Nanobody mutations at a modelled interface with a CinA domain protein

The target is a CinA C-terminal domain-containing protein from Gordonia, with the sequence: MSDVTDFSETCARLADAIVEQGVHVAVAESLTGGNLASELSKAPQAGDWFRGGVIAYHEDVKFGLLEVPEGPVVSETAARAMVATTARLFDAEIVVAVTGEAGPEPDEAAPGTVWFGLDHRGRVSATRKEFDGEPEDVLAQTIAYSLELIESCLR

The starting nanobody, numbered sequentially rather than by an antibody scheme, is: QVQLQESGGGLVQAGGSLRLSCAASGRTFDIIGIGWFRQAPGKEREFVTAIYWLTAFTNYADSVKGRFTISRDNAKNTAYLQMNSLKPEDTAVYYCAGLEPGSDNSDSEYAYWGQGTQVTVSS

Predicted starting complex, target first:
Amino acid sequence: MSDVTDFSETCARLADAIVEQGVHVAVAESLTGGNLASELSKAPQAGDWFRGGVIAYHEDVKFGLLEVPEGPVVSETAARAMVATTARLFDAEIVVAVTGEAGPEPDEAAPGTVWFGLDHRGRVSATRKEFDGEPEDVLAQTIAYSLELIESCLR
Amino acid sequence: QVQLQESGGGLVQAGGSLRLSCAASGRTFDIIGIGWFRQAPGKEREFVTAIYWLTAFTNYADSVKGRFTISRDNAKNTAYLQMNSLKPEDTAVYYCAGLEPGSDNSDSEYAYWGQGTQVTVSS
């Protein structure tokens, strides 16, 4: 029945935990086009903990600004570089980076392929996900999983 | 470790309903979501539906959309699968599985599996 594409309640709960721990969050986005940052910025007290983010939509922005090595941008290497650079630029303890292929047409990867970078206090990891559905479904799942990753750092 | 226990399976006539439960115990904060899978005799295990603990975001296989609903109760560390309008082709062993966050295991989203519960739909 309910399709949770309104992340406001989830982000409010995240904000409570973030404020309690006194940490900062930043994001690096590609396919989500700023929508992840938008959800986070609307959360309570975001001005205290949300450092902001980068929308590196075009690969040249990933290469130049986020220091992704020239080559594939839907990849483990890209996700790791995006999140590590963003953590340094925004001085944030928790950073999520997303780069992927929402579809409907394949490019570097099959539609629904999204790489996530996570930097938690300098510890960098990357995870690949294969989401089903139309491009809008892929984007919503990408945002949902990003919020889950942020929450996992607060446990 | 996280341990998962399914319950609620049984025999039901076509058109009927069943509600499955997946109770998580142990280190339950090690998982960020629960998925349901099923395996009919002689067939490969297939995805049915999934839900994340935090966002309650859900995903459904096309074959069950509109008939099955997944939900969760975080206080009880339990996910539920409400199965309505059941058909004989829904007959299978149903497994719940847990998703770990930030895993370096790129080949699998679900690291923990229950023992399974049989659902049999008679015509």

All structures and all gains or losses in binding described here are computed predictions, and none has been checked by experiment.

The first nanobody mutant, Y52A, is expected to be a weaker binder than the starting design, which serves as the reference. It cuts a large aromatic side chain in CDR2 back to a methyl group. Neither molecule can be placed reliably on the target, so no particular contact accounts for the loss.

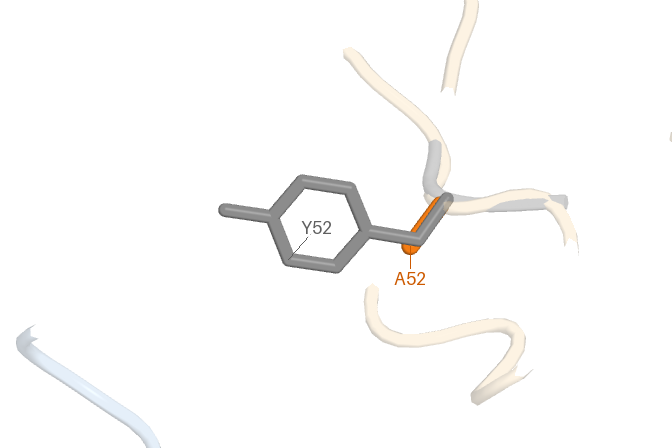
Y52A, with the old binder laid onto the new pose, the old side chain gray, the new one orange, and no target residue (blue in close-ups) near enough to draw. Each close-up shows one of several predicted models, with close polar atoms joined by dashes; the text goes by what most predictions agree on, which may be fewer bonds.

Y52M is also computed to be unfavorable. Methionine retains more bulk than alanine but still lacks the ring and hydroxyl of tyrosine. Either feature may matter, although the binding mode remains uncertain.

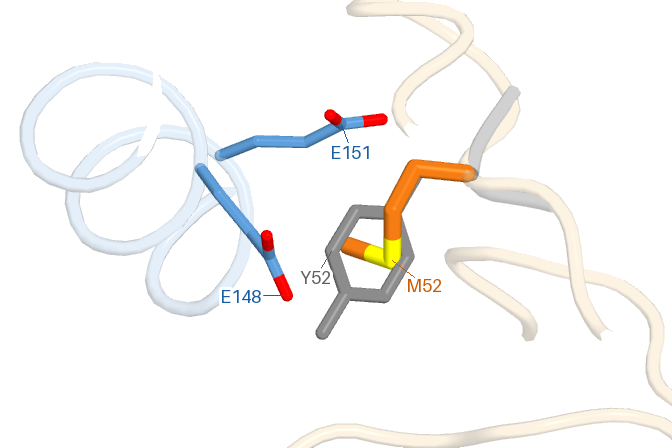
Y52M near target Glu148 and Glu151, with the old binder laid onto the new pose.

The double mutant F57R/S103Y is inferior by the score. It puts a positive charge in place of a CDR2 aromatic ring and adds a ring to CDR3. Without a dependable structure, neither change can be tied to an interaction.

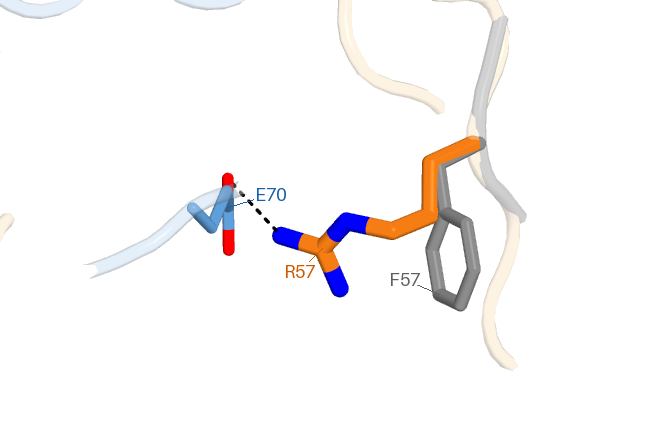
F57R near target Glu70, with the old binder laid onto the new pose.

F57S/D104L is expected to bind more weakly than the reference. Binder position 57 becomes small and polar, while an acidic CDR3 residue becomes hydrophobic. The pose is again unsettled, and the two effects cannot be separated.

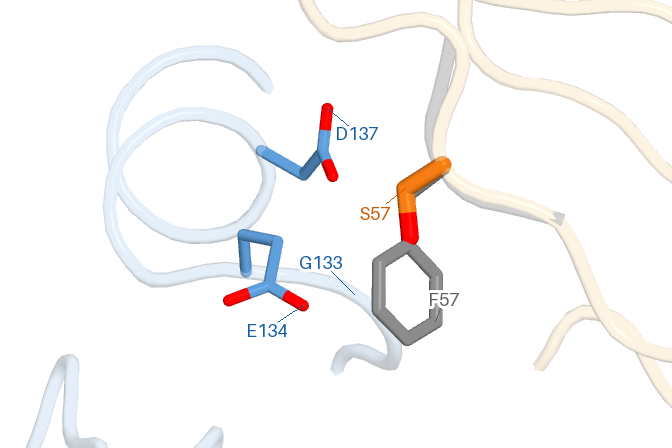
F57S near target Gly133, Glu134 and Asp137, with the old binder laid onto the new pose.

I32V/L54V is computed to be unfavorable. Each mutation removes one carbon from an aliphatic side chain, in CDR1 and CDR2 respectively. Reduced hydrophobic surface is a possible cause, but the model is too uncertain to show it.

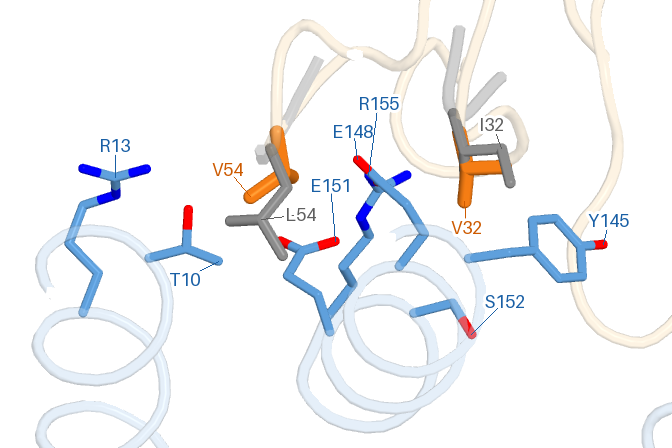
I32V/L54V with target Thr10, Arg13, Tyr145, Glu148, Glu151, Ser152 and Arg155.

Taken alone, L54V is likewise inferior to the reference by the score. Shortening binder Leu54 and moving its branch point toward the backbone is therefore enough to incur a penalty, though no contacts can be assigned.

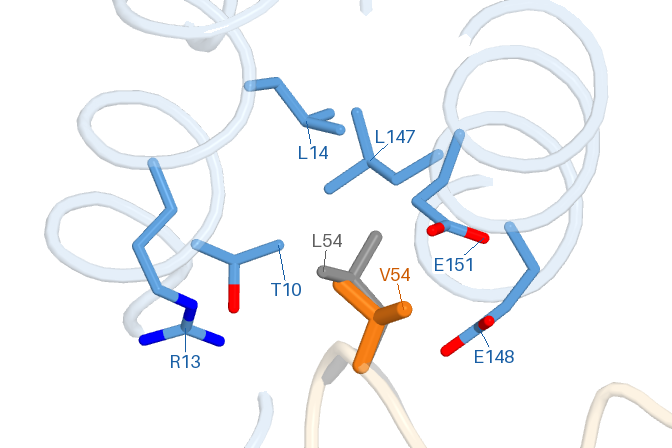
L54V with target Thr10, Arg13, Leu14, Leu147, Glu148 and Glu151.

L54N/G102Y is expected to give a weaker binder. Asparagine is close to leucine in size but polar, and tyrosine replaces a flexible CDR3 glycine. Either could be responsible, and the placement stays ambiguous.

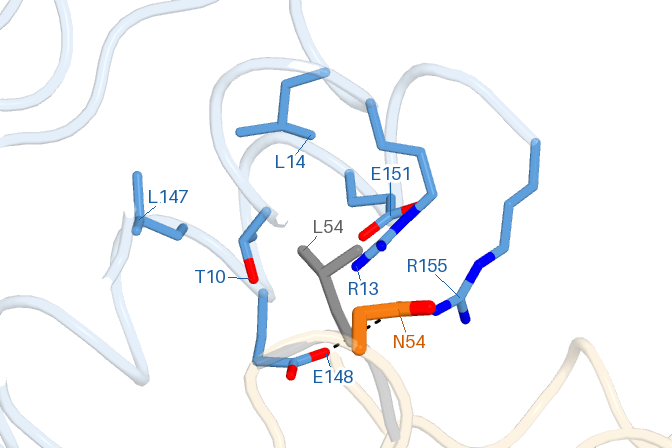
L54N with target Thr10, Arg13, Leu14, Leu147, Glu148, Glu151 and Arg155.

The computed effect of I32T is unfavorable. Threonine branches as isoleucine does but is smaller and bears a hydroxyl. This suggests a preference for hydrophobic bulk at binder position 32, without a reliable pose to support the idea.

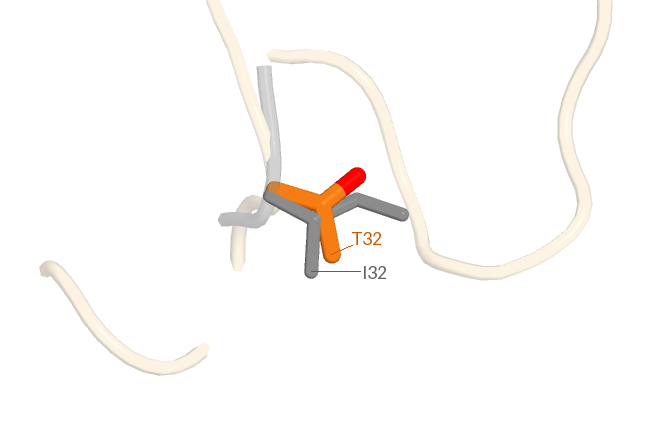
I32T, with the old binder laid onto the new pose and no target residue close enough to draw.

By the score, E109V is inferior to the reference, which is still the starting design. It removes a negative charge from CDR3, and the poorly defined complex offers no explanation for the result.

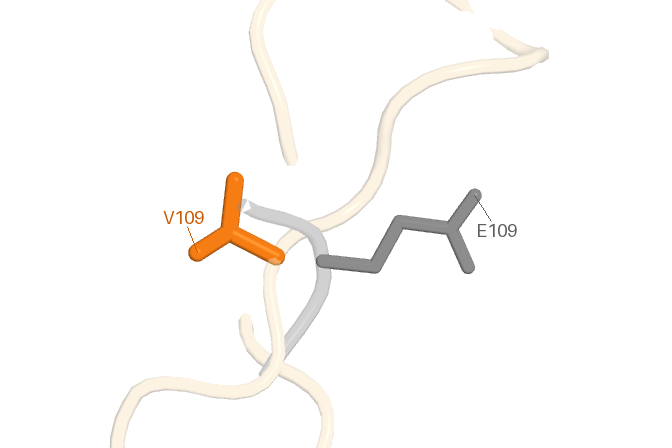
E109V, with the old binder laid onto the new pose and no target residue within drawing range.

With F57L, the modelled interface improves, and the nanobody adopts a well-defined pose. Its Leu57 rests against Gln141, Ala144 and Tyr145 on one face of a target helix. Leucine plausibly supplies hydrophobic contact in a shape that fits around the small alanine better than a rigid phenyl ring does. The F57L mutant becomes the reference.

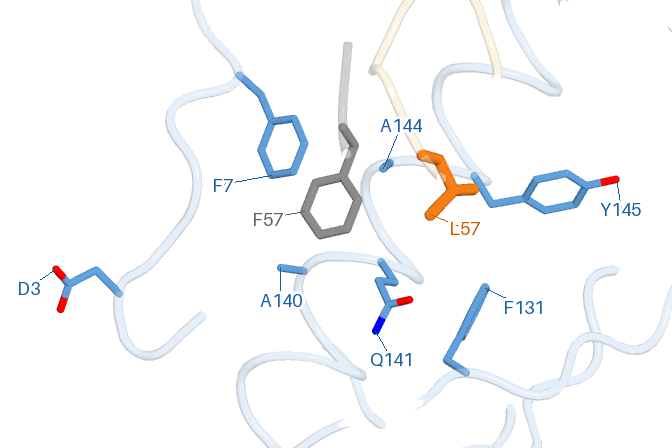
F57L with target Asp3, Phe7, Phe131, Ala140, Gln141, Ala144 and Tyr145.

F29I/Y52Q is expected to be a much weaker binder, and its pose is no longer dependable. In the reference, binder Phe29 forms a backbone hydrogen bond with target Arg155, while binder Tyr52 hydrogen-bonds to target Lys129 and lies against target Tyr145 and Glu148. Glutamine can form hydrogen bonds but has no broad ring for packing. That explanation agrees with Y52A and Y52M, although F29I may share the responsibility.

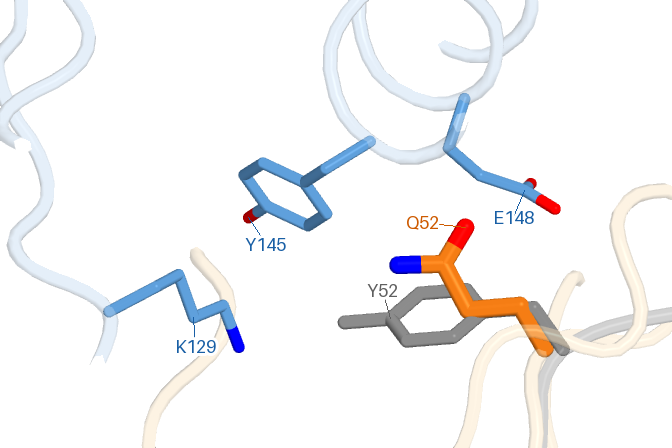
Y52Q with target Lys129, Tyr145 and Glu148, the mutant laid onto the earlier design's pose.

Y52H/T55S is computed to be strongly unfavorable, and it too leaves the binding mode unresolved. Binder Thr55 in the reference contacts target Ala144 and Glu148, and holds that glutamate through both backbone and side-chain hydrogen bonds. Serine keeps the hydroxyl but loses the methyl group, and histidine has less reach than tyrosine. Both mutations could thus loosen the grip around target Glu148, in unknown proportions.

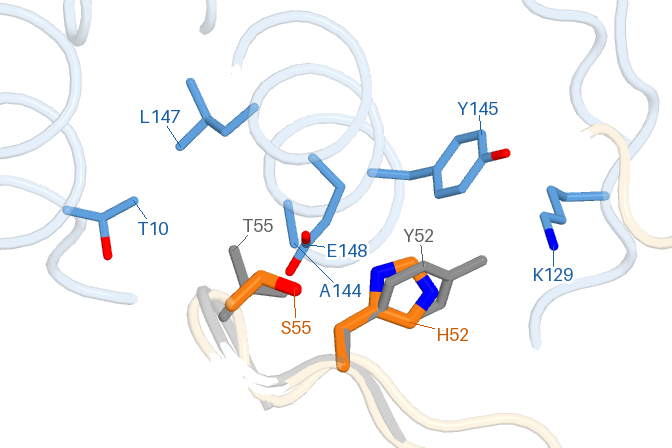
Y52H/T55S with target Thr10, Lys129, Ala144, Tyr145, Leu147 and Glu148, the mutant laid onto the earlier design's pose.

The modelled interface deteriorates sharply with L57T. The packing of leucine against target Gln141, Ala144 and Tyr145 gives way to an uncertain placement of the whole nanobody. Threonine is probably too short and polar for this patch. Since phenylalanine also fares worse than leucine, the site appears to select for shape as well as hydrophobicity.

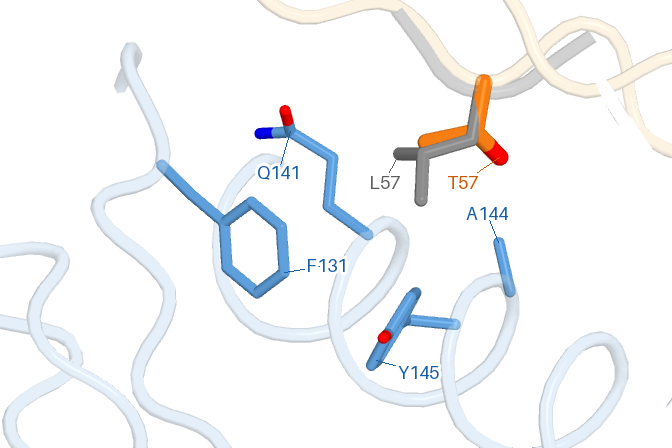
L57T with target Phe131, Gln141, Ala144 and Tyr145, the mutant laid onto the earlier design's pose.

I32L is expected to yield a stronger binder. The original isoleucine contacts target Arg155, whereas leucine reaches target Ser152 as well. The two side chains are isomers, so the gain probably comes from branching farther from the backbone, a feature that the valine and threonine tried earlier also lack. The reference now carries I32L/F57L.

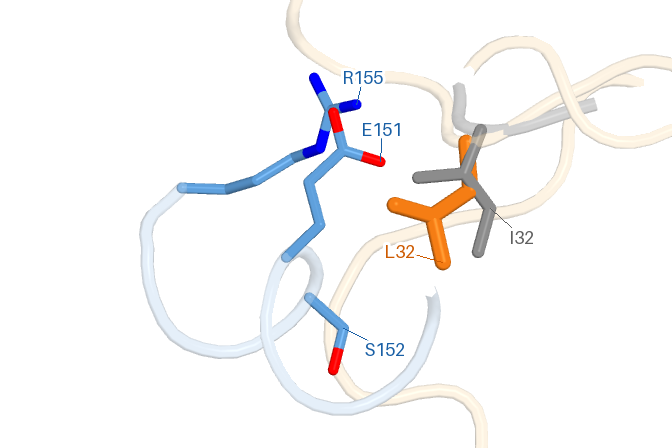
I32L with target Glu151, Ser152 and Arg155.

F29S/S103D is far superior by the score. Binder Phe29 lies against target Arg155 and forms a backbone hydrogen bond with it, whereas Ser29 only grazes that residue. At binder position 103, a marginal contact with target Tyr145 is exchanged for equally light ones with target Thr127 and Lys129. These contacts hardly explain so large a gain, but new backbone hydrogen bonds appear next door, from binder Asp30 to target Arg155 and from binder Gly102 to target Lys129 and Tyr145. The loops may settle into better positions, and an aspartate should suit the nearby lysine. Neither mutation can be credited alone, and both pass into the reference.

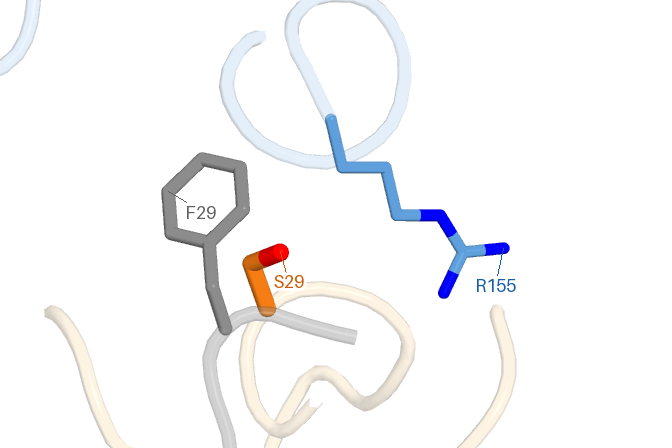
F29S with target Arg155.

For T55Y, the computed effect is strongly unfavorable. The tyrosine touches target Val4, Phe7, Thr10, Ala144 and Leu147 and hydrogen-bonds to that threonine, but the hydrogen bonds to target Glu148 disappear. Neighboring binder Leu54 also loses its packing against target Leu14, Leu147 and Glu151. The large ring seems to displace CDR2, so that its new contacts come at the expense of more valuable ones.

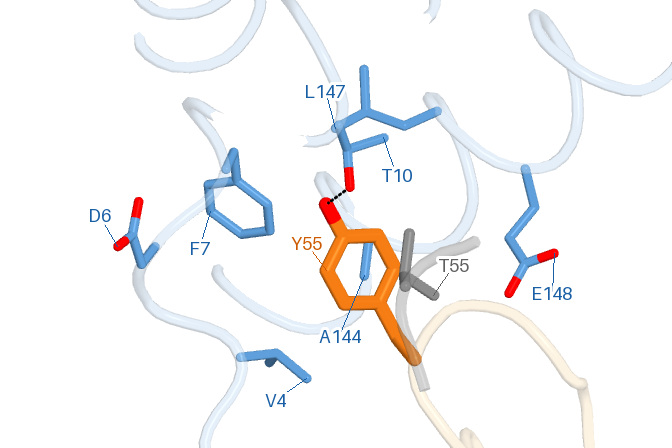
T55Y with target Val4, Asp6, Phe7, Thr10, Ala144, Leu147 and Glu148.

A56G/E100L is expected to be a weaker binder than the reference. Binder Ala56 has no persistent target contact, and glycine there only brushes target Glu148. Binder Glu100, however, forms a salt bridge with target Arg155, and leucine offers no stable contact in its place. The backbone hydrogen bond to that arginine shifts from binder Asp30 to Ser29, and the one between binder Gly102 and target Lys129 is lost. The missing charge pair is a likely cause, although added flexibility from glycine cannot be excluded.

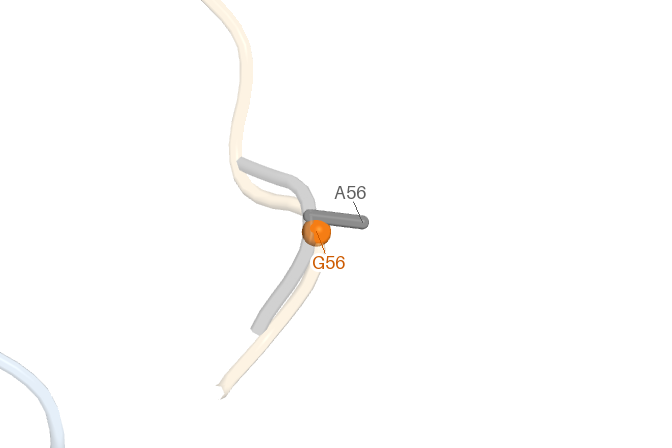
A56G, with no target residue close enough to draw.

With I31L, the modelled interface deteriorates. Binder Ile31 makes only glancing contact with target Arg155, and Leu31 gains a backbone hydrogen bond to it. Meanwhile, binder Gly102 loses its backbone hydrogen bond to target Lys129, as in the preceding mutant. A local gain in CDR1 may therefore be outweighed by a disturbance of CDR3, and the mutation is not retained.

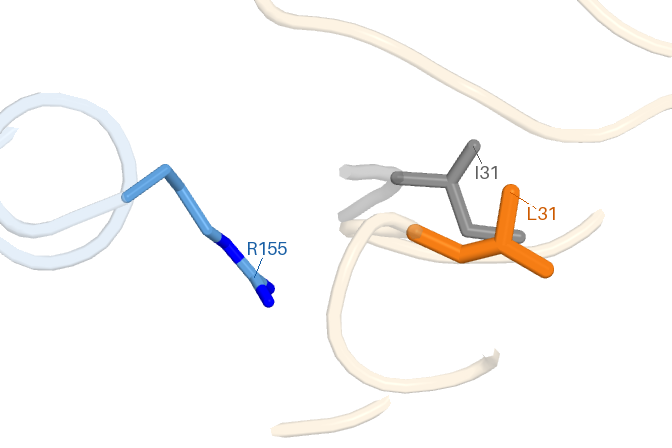
I31L with target Arg155.

The best design overall is F29S/I32L/F57L/S103D, which has a confidently modelled interface and is expected to be a much stronger binder than the starting nanobody. Its sequence is: QVQLQESGGGLVQAGGSLRLSCAASGRTSDILGIGWFRQAPGKEREFVTAIYWLTALTNYADSVKGRFTISRDNAKNTAYLQMNSLKPEDTAVYYCAGLEPGDDNSDSEYAYWGQGTQVTVSS

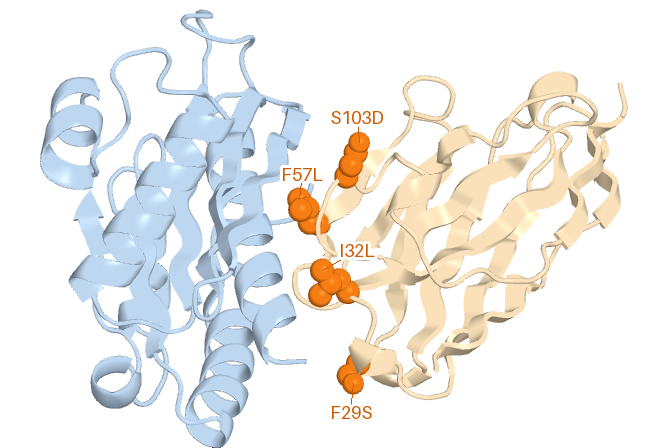
The whole final complex, with the target pale blue, the binder pale orange and the side chains that differ from the start as orange spheres.

The predictions favor a binder whose CDR2 fits closely against the target's helical surface around Ala144, Tyr145 and Glu148. Leucine is the preferred residue among those tried at binder position 57, and also at position 54, where it lies against target Thr10, Leu14, Leu147, Glu148 and Glu151. Binder position 52 is best served by tyrosine, which combines ring packing with a hydrogen bond to target Lys129, and position 55 by a compact threonine that hydrogen-bonds to target Glu148. In CDR1, leucine is favored at position 32, against target Ser152.

Around this core, the models favor complementary charges and backbone hydrogen bonds. Binder Glu100 and Asp104 pair with target Arg155 and Lys129 respectively, and the nanobody's framework Lys65, untested by mutation, pairs with target Asp132. Binder Asp30 and Gly102 supply backbone hydrogen bonds, which appear when a small serine at position 29 and an acidic aspartate at 103 are introduced together. The predictions argue against shortening the CDR2 leucines or making them polar, replacing binder Tyr52, or placing a bulky ring at position 55. More tentatively, they also disfavor exchanging the CDR3 acids for hydrophobic residues, and changes that cost binder Gly102 its hydrogen bond to target Lys129.